# Designing a minibinder against an LpdD-like protein

The target was the LpdD-like chaperone-like domain-containing protein from Eubacteriales.

Target sequence: MKNFYIEEGEGKHKVFLWAVATGDGILVNILGGEKPHLGAVVVSLPRPGLADPSVTSCTTSVLPLPGHKDDEAARPVAELLAKVTGQPVSVAVGMHIHEAKKEDIDKLLHNTRVAADRLLKLLDIE

Starting binder: MKFNNIDFKTEKGKELKKAMIEMYKMQIKALERLLKKVDDEELKAIIRKSIRASKKAVKDLKS

In silico complex, binder last:
């Protein structure tokens, strides 16, 4: 079991990602803003594609909270990791900025994607 | 539980540890709720593994 921790961005747009690779699955947690606030949990299972079994696809389940953008962050991360690693992935996202503007949301999504890409690089060299 | 770039003995590390524990606890509750909504048995099995892994993470962080 291996543990990974990544910080990306600065100020109120800073994202904290930590992950546990268990050998048969990956657990990912993502915080942004000021304190833990669960906005979404996503679970993705990699599967052979229905249209083309040689292409990896995902079965994904999402639990969003109303009015939050955390499922927009969590789902792409879960599906990316599941498709690339071939492992089941669970992603919990809690990102909170008081009275967030579009620019704040875009910066958080960008920082989240960069953190996920960095995690993939760390997983690949392990 | 060890993270290569975290020292849980520092003040920052202790605050991060608390945040991690709280996030895992909230994740467990959300996964248990999701388990009740899902009918796909293979997906259910993955959710159950995630719950067990999250519970182990809380125990390891508290020890």
């Amino acid at each position: 079991m291996k543990n990974f921790y990544i910080e990306e961005g600065e100020g109120k747009h800073k994202v904290f990602l930590w992950a546990v690779a268990t050998g048969d699955g990956i657990l990912v947690n993502i915080l942004g803003g000021e304190k833990p606030h669960l906005g979404a949990v996503v679970v993705s299972l990699p599967r052979p594609g229905l249209a083309d079994p040689s292409v990896t696809s995902c079965t994904t389940s999402v639990l969003p909270l109303p009015g939050h953008k955390d499922d927009e962050a969590a789902r792409p991360v879960a599906e990316l990791l599941a498709k690339v690693t071939g492992q089941p992935v669970s992603v919990a996202v809690g990102m909170h900025i008081h009275e967030a503007k579009k620019e704040d949301i875009d910066k958080l999504l960008h920082n989240t994607r960069v953190a996920a890409d960095r995690l993939l690089k760390l997983l690949d060299i392990e | 539980m060890k993270f290569n770039n975290i020292d849980f003995k520092t003040e920052k590390g202790k605050e991060l540890k608390k945040a991690m524990i709280e996030m895992y606890k909230m994740q467990i509750k959300a996964l248990e709720r999701l388990l009740k909504k899902v009918d796909d048995e293979e997906l259910k099995a993955i959710i159950r593994k995630s719950i067990r892994a999250s519970k182990k993470a809380v125990k390891d962080l508290k020890s």

Every structure and outcome below was predicted by computer, and none was measured.

## 1. Position 47

The first candidate had alanine in place of the binder's Ile47, a second-helix residue that packed against the target's Val43. The predicted effect was neutral, so the starting design remained the current lead. Alanine made no lasting contact, which suggests that this particular contact with Val43 contributed little.

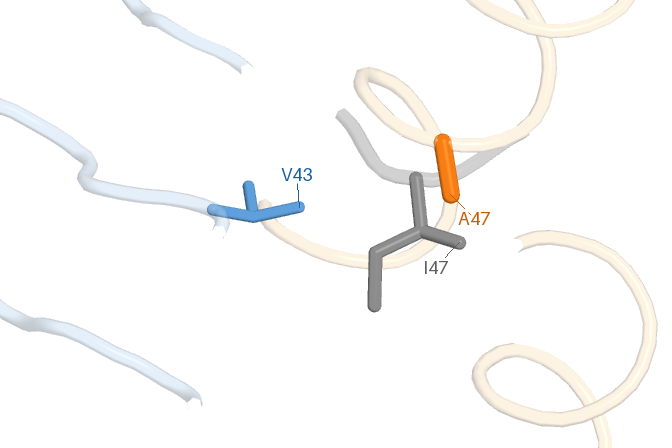
Alanine in place of Ile47 near target Val43, with the old side chain gray, the new one orange and the target blue. The close-ups each come from a single predicted structure, whose polar contacts are dashed; the text goes by what most predictions agree on, which may be fewer bonds.

## 2. Position 26

Next came glutamate in place of Met26, which lay in the binder's first helix against the target's loop residue Leu38. The predicted effect was strongly positive, and this candidate became the current lead.

Glutamate kept the packing and added a hydrogen bond to the Leu38 backbone. Binder Gln27 also switched its hydrogen bond from target Ser90 to Asn29. Loops often leave backbone NH groups free, so a carboxylate that could reach one plausibly explains the gain.

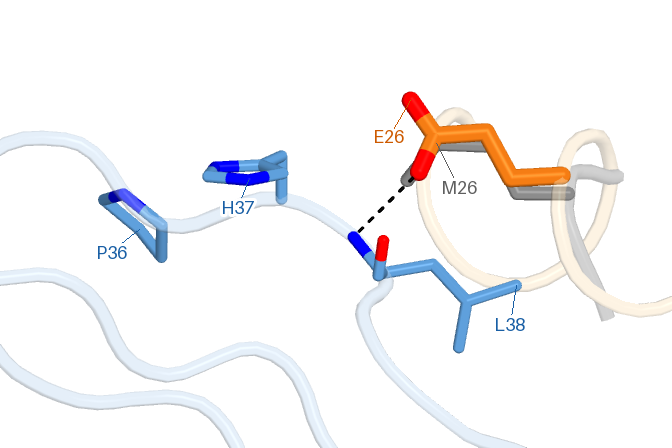
Glutamate in place of Met26, with target Pro36, His37 and Leu38.

## 3. Positions 6, 46, 49 and 54

This candidate combined methionine in place of Ile6, threonine in place of Ile46, leucine in place of Lys49 and glycine in place of Ser54. On the target, Ile6 had touched Tyr5, while Ile46 had covered Val43, Leu45 and Pro88. Lys49 had formed a salt bridge with Asp24, and Ser54 had only grazed Leu27.

Together they had a large negative predicted effect. Methionine still reached Tyr5, but threonine lost Leu45, the salt bridge disappeared, and the binder's N-terminal loop lost hydrogen bonds to target Asn3 and Tyr5. Glycine, still only skimming Leu27, may also have weakened the second helix. No single replacement could be blamed.

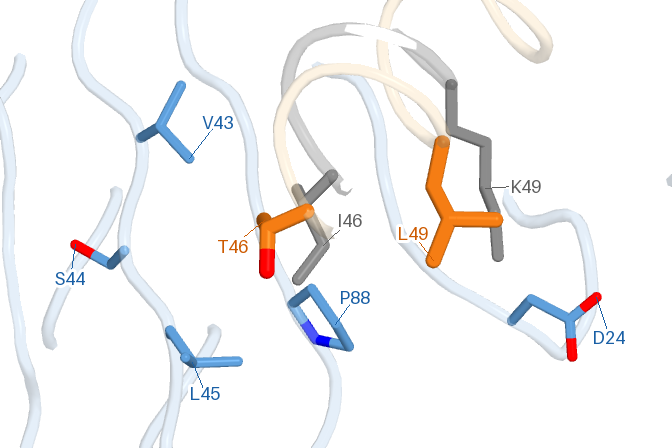
Threonine in place of Ile46 and leucine in place of Lys49, with target Asp24, Val43, Ser44, Leu45 and Pro88.

## 4. Position 42

Isoleucine went in place of Glu42, which rested on target Leu45 from early in the binder's second helix. The predicted effect was sharply negative, and the replacement was dropped.

Isoleucine hardly reached Leu45, and binder Gln27 lost its hydrogen bond to target Asn29. The missing charge may have mattered, since this glutamate had paired with target Arg47 in the starting design.

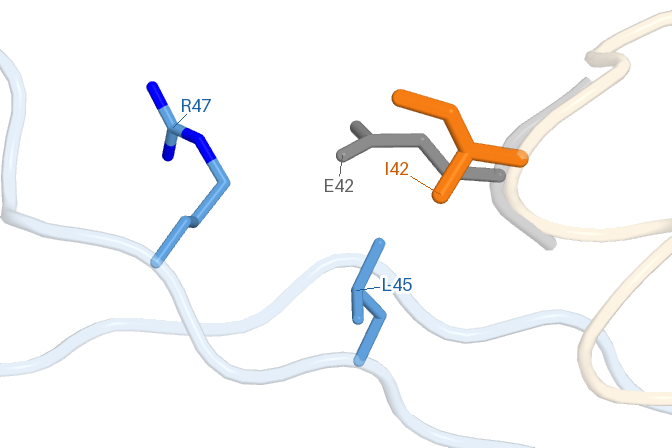
Isoleucine in place of Glu42, beside target Leu45 and Arg47.

## 5. Position 26

Here serine stood in place of binder Glu26, which packed on target Leu38 and hydrogen-bonded to its backbone. With a negative predicted effect, the candidate was set aside. Serine still touched Leu38 but made no hydrogen bond, probably because it was too short to reach the backbone.

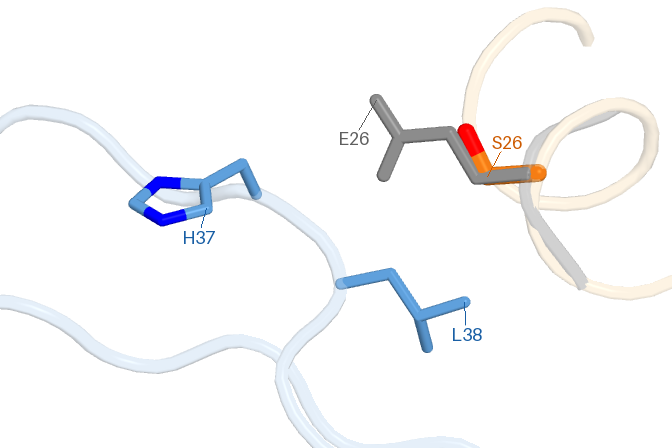
Serine in place of Glu26, with target His37 and Leu38.

## 6. Position 43

This candidate carried methionine in place of Leu43, a second-helix residue whose only target contact was Val43. The predicted effect was positive, making it the current lead.

Methionine kept Val43 and extended to Thr59 and Ser61 on another target strand, while binder Ser50 gained a hydrogen bond to target Ser90. The longer, unbranched side chain probably spread across the sheet more easily than leucine.

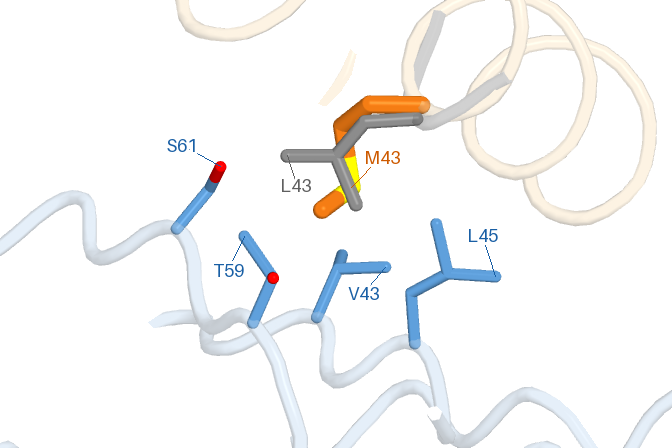
Methionine in place of Leu43, with target Val43, Leu45, Thr59 and Ser61.

## 7. Position 24

Leucine was tried in place of Tyr24, which hydrogen-bonded to target Trp18 from the binder's first helix. The predicted effect was strongly negative, and tyrosine stayed.

The model could no longer place the binder reliably. Leucine has neither a hydroxyl nor an aromatic ring, and either loss could have been responsible.

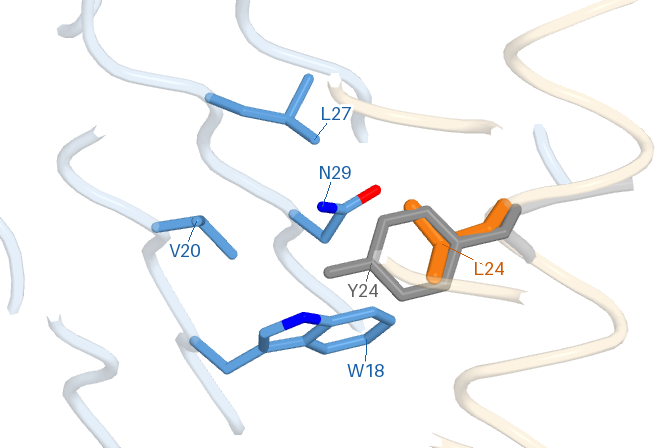
Leucine in place of Tyr24, with target Trp18, Val20, Leu27 and Asn29.

## 8. Position 6

In the binder's N-terminal loop, valine went in place of Ile6, which leaned on target Tyr5. The predicted effect was negligible, and the current lead stood. Valine retained the contact, although neighboring binder Asn5 lost its packing and hydrogen bond to Tyr5. A smaller hydrophobic group was apparently enough here.

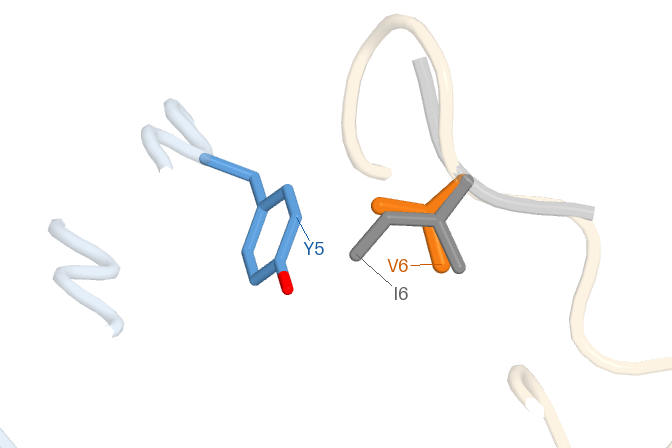
Valine in place of Ile6, next to target Tyr5.

## 9. Position 60

The next replacement was glutamate in place of Asp60, which lay late in the binder's second helix without a persistent target contact. Its predicted effect was neutral, and it was not kept. Glutamate found no partner either, as might be expected for a conservative change outside the interface.

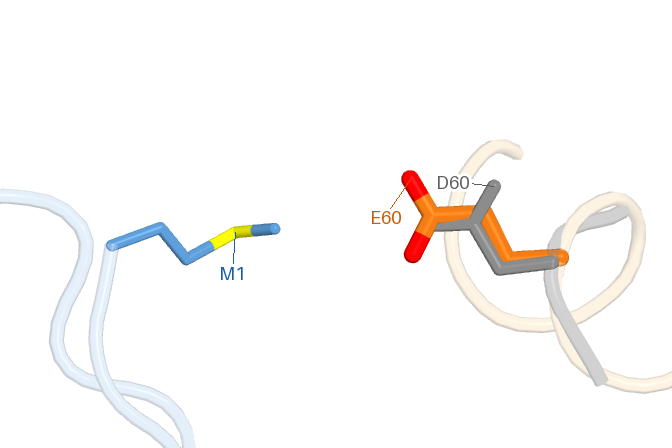
Glutamate in place of Asp60, shown with target Met1.

## 10. Position 42

This candidate had aspartate in place of binder Glu42, the residue resting on target Leu45. The predicted effect was essentially nil, so glutamate remained.

Aspartate only brushed Leu45 and Arg47. Isoleucine had also lost most of the Leu45 contact yet fared far worse, suggesting that an acidic or polar side chain mattered more than that packing.

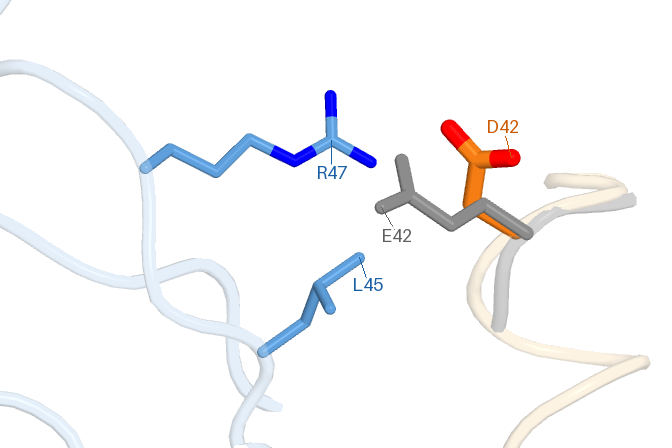
Aspartate in place of Glu42, beside target Leu45 and Arg47.

## 11. Position 23

Valine was put in place of Met23, which reached from the binder's first helix to target Trp18, Asn29, Leu31, Leu38, Ala92 and Val93. A large negative predicted effect ruled it out.

Valine touched only Trp18, Asn29 and Leu31. The binder also lost the hydrogen bonds from Glu26 and Gln27, along with the packing of Ile46 on target Val43. A short, beta-branched residue probably filled this site poorly and unsettled the helix.

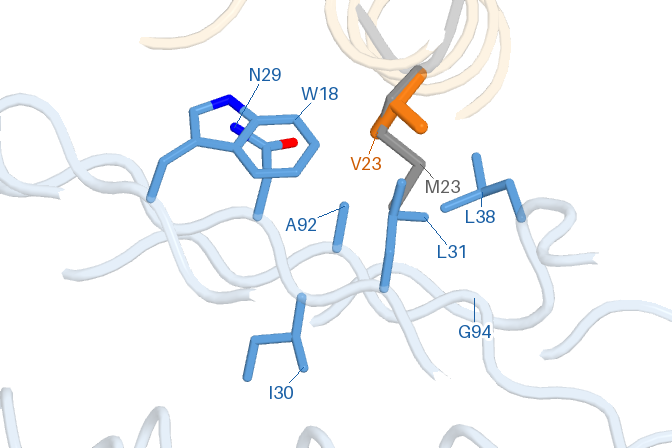
Valine in place of Met23, with target Trp18, Asn29, Ile30, Leu31, Leu38, Ala92 and Gly94.

## 12. Position 2

Arginine went in place of Lys2, a binder loop residue whose backbone hydrogen-bonded to target Asn3. The predicted effect was neutral, leaving the current lead unchanged. The bond survived, presumably because it did not directly involve the side chain.

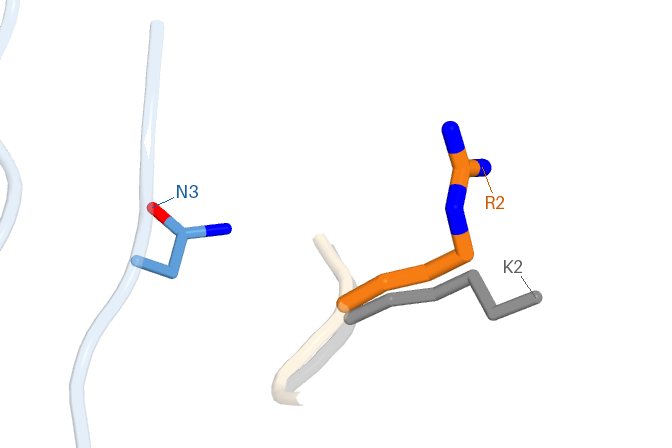
Arginine in place of Lys2, next to target Asn3.

## 13. Positions 6, 12, 20 and 23

This candidate joined leucine in place of Ile6, glutamate in place of Lys12, leucine in place of Met20 and valine in place of Met23. On the target, Ile6 had touched Tyr5, Met20 had touched Trp18, and Met23 had filled the site around Asn29 and Leu31. Lys12 had paired with Glu7, despite lying near the like-charged Lys14.

The predicted effect was heavily negative, with no dependable binding arrangement. Valine at 23 had already been costly alone and may have been enough to cause this. Glutamate at 12 could also have repelled target Glu7, but that was not tested separately.

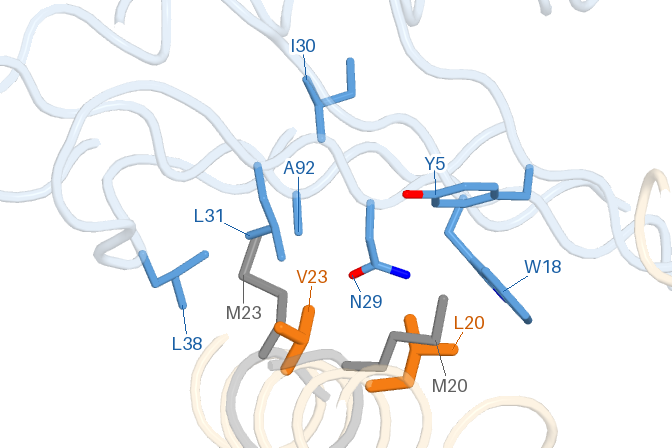
Valine in place of Met23 and leucine in place of Met20, with target Tyr5, Trp18, Asn29, Ile30, Leu31, Leu38 and Ala92.

## 14. Positions 23, 27, 46 and 53

Here the binder received glutamine in place of Met23, methionine in place of Gln27, valine in place of Ile46 and leucine in place of Ala53. Met23 had spanned the target from Trp18 to Ala92, and Gln27 had hydrogen-bonded to Asn29 while touching Ala92. Ile46 had covered Val43, Leu45 and Pro88, and Ala53 had touched Leu27.

The combined predicted effect was positive, and all four were carried into the current lead.

Gln23 packed on target Trp18, Asn29 and Leu31 and took over the hydrogen bond to Asn29, while Met27 lay against Leu27, Ser90 and Ala92. The first helix had thus exchanged a polar and a hydrophobic position, perhaps matching the sheet better. Val46 kept Val43 and Pro88, Leu53 touched Thr22, and binder Lys49 gained a hydrogen bond to Thr22. Glu26 lost its bond to the target backbone, so that bond was not indispensable. Credit could not be divided among the replacements.

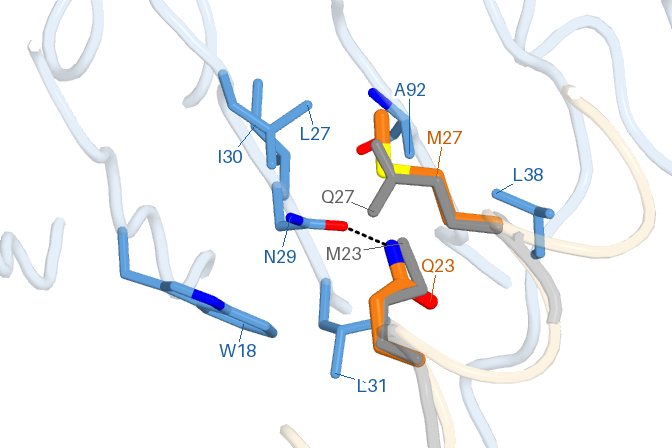
Glutamine in place of Met23 and methionine in place of Gln27, with target Trp18, Leu27, Asn29, Ile30, Leu31, Leu38 and Ala92.

## 15. Position 23

Lysine was then tried in place of binder Gln23, which packed on target Trp18, Asn29 and Leu31 and hydrogen-bonded to Asn29. The predicted effect came out negative, so glutamine was retained.

Lysine kept Trp18 and Leu31 but lost Asn29. Binder Glu26 regained its hydrogen bond, while Lys49 lost the one to target Thr22. A charged group probably suited this largely nonpolar site less well than a neutral amide.

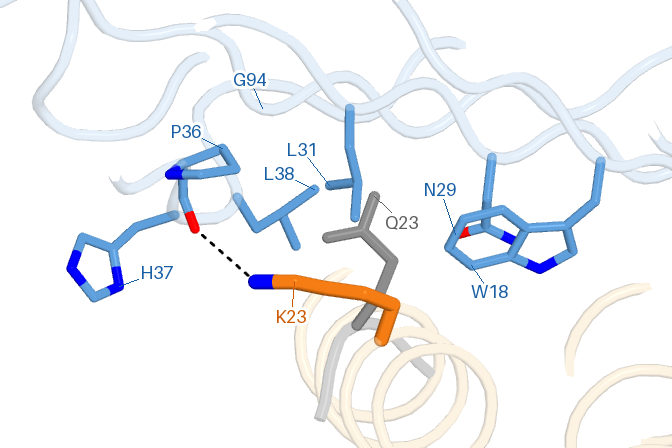
Lysine in place of Gln23, with target Trp18, Asn29, Leu31, Pro36, His37, Leu38 and Gly94.

## 16. Positions 2, 20, 30 and 40

This candidate had leucine in place of Lys2, phenylalanine in place of Met20, glutamine in place of Ala30 and glutamate in place of Asp40. On the target, Lys2 had made a backbone hydrogen bond to Asn3, Met20 had touched Tyr5 and Trp18, and Ala30 had touched Val41. Asp40, in the loop between the helices, had paired with Arg47.

The predicted effect was strongly negative, and none was adopted. Phe20 added target Phe16, Leu17, Asn29 and Leu31 to its contacts, Gln30 added Leu38 and Leu63, and Glu40 kept the salt bridge. However, Leu2 lost its hold on the target, and binder Gln23 lost both Trp18 and its hydrogen bond to Asn29. The larger side chains may have displaced better interactions, though none was tested alone.

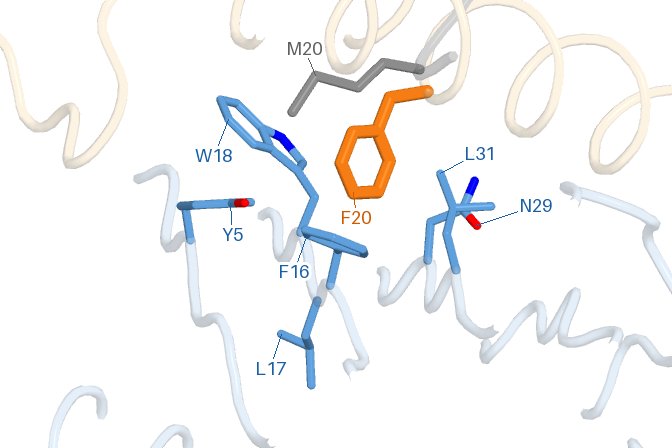
Phenylalanine in place of Met20, with target Tyr5, Phe16, Leu17, Trp18, Asn29 and Leu31.

## 17. Position 37

Tyrosine went in place of Lys37, which touched target Leu63 from the end of the binder's first helix. The predicted effect was neither positive nor negative, and lysine stayed. Tyrosine made no stable contact, so this peripheral interaction seemed dispensable.

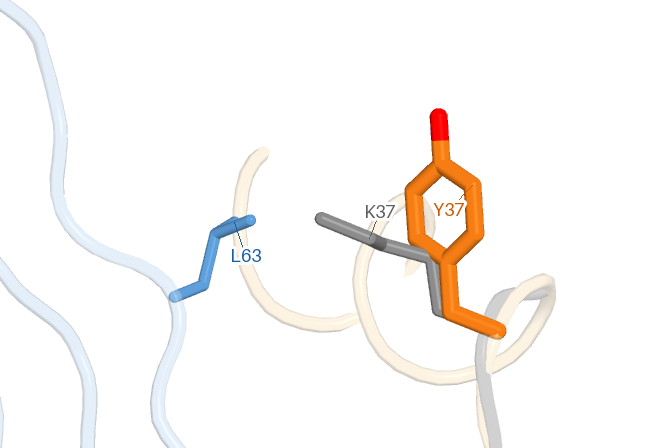
Tyrosine in place of Lys37, near target Leu63.

## 18. Positions 26, 27, 30 and 49

This candidate brought together phenylalanine in place of Glu26, tryptophan in place of Met27, phenylalanine in place of Ala30 and histidine in place of Lys49. On the target, Glu26 had touched Leu38, Met27 had covered Leu27, Ser90 and Ala92, and Ala30 had faced Val41. Lys49 had bonded to Thr22 and Asp24.

The predicted effect was severely negative, and the binder had no reliable placement. Three large rings on one helix face probably crowded the sheet, though removing Lys49 may also have contributed.

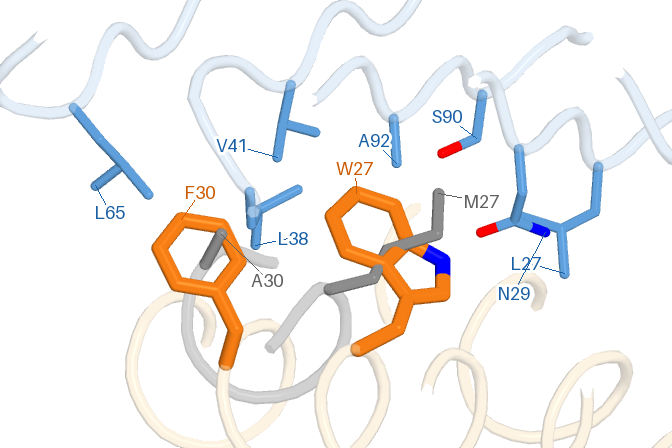
Tryptophan in place of Met27 and phenylalanine in place of Ala30, with target Leu27, Asn29, Leu38, Val41, Leu65, Ser90 and Ala92.

## What the predictions favor

Candidate 14 was the best overall, with a confidently modelled interface and far better predicted binding than the start. It carried Gln23, Glu26, Met27, Met43, Val46 and Leu53.

Its sequence: MKFNNIDFKTEKGKELKKAMIEQYKEMIKALERLLKKVDDEEMKAVIRKSIRLSKKAVKDLKS

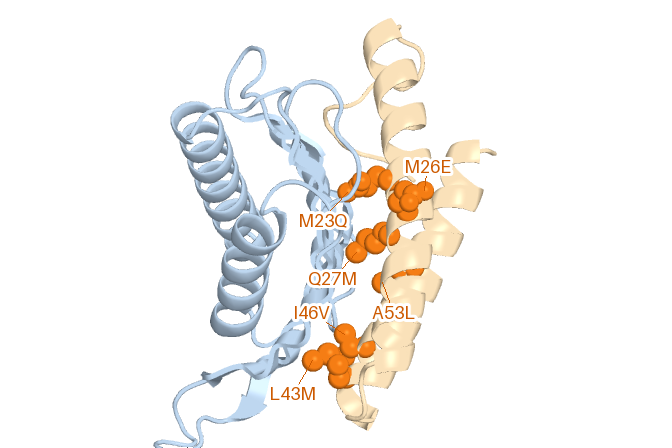
The whole final complex, with the target pale blue, the binder pale orange and side chains that differ from the start as orange spheres.

The predictions favor two helices lying across the target's sheet, with the first carrying the most sensitive positions. Binder position 24 favors tyrosine against target Trp18. Position 23 favors a long, uncharged side chain beside Asn29 and Leu31, either methionine or, alongside Met27, glutamine. At 26, glutamate beats methionine and serine against Leu38. Phe3 and Met20 cover target Tyr5 and Trp18 in the best design, although neither was varied alone.

On the second helix, the predictions favor methionine at 43, reaching target Val43, Thr59 and Ser61, and an acidic residue at 42, near Arg47. Lys49 facing target Asp24 and a small Ala30 facing Val41 look worth keeping, though both were changed only in groups. Positions 2, 6, 37, 47 and 60 tolerated the single replacements tried.

The predictions argue against valine or lysine at 23, leucine at 24, isoleucine at 42, and piling bulky side chains onto the first helix, where added contacts did not guarantee better predicted binding.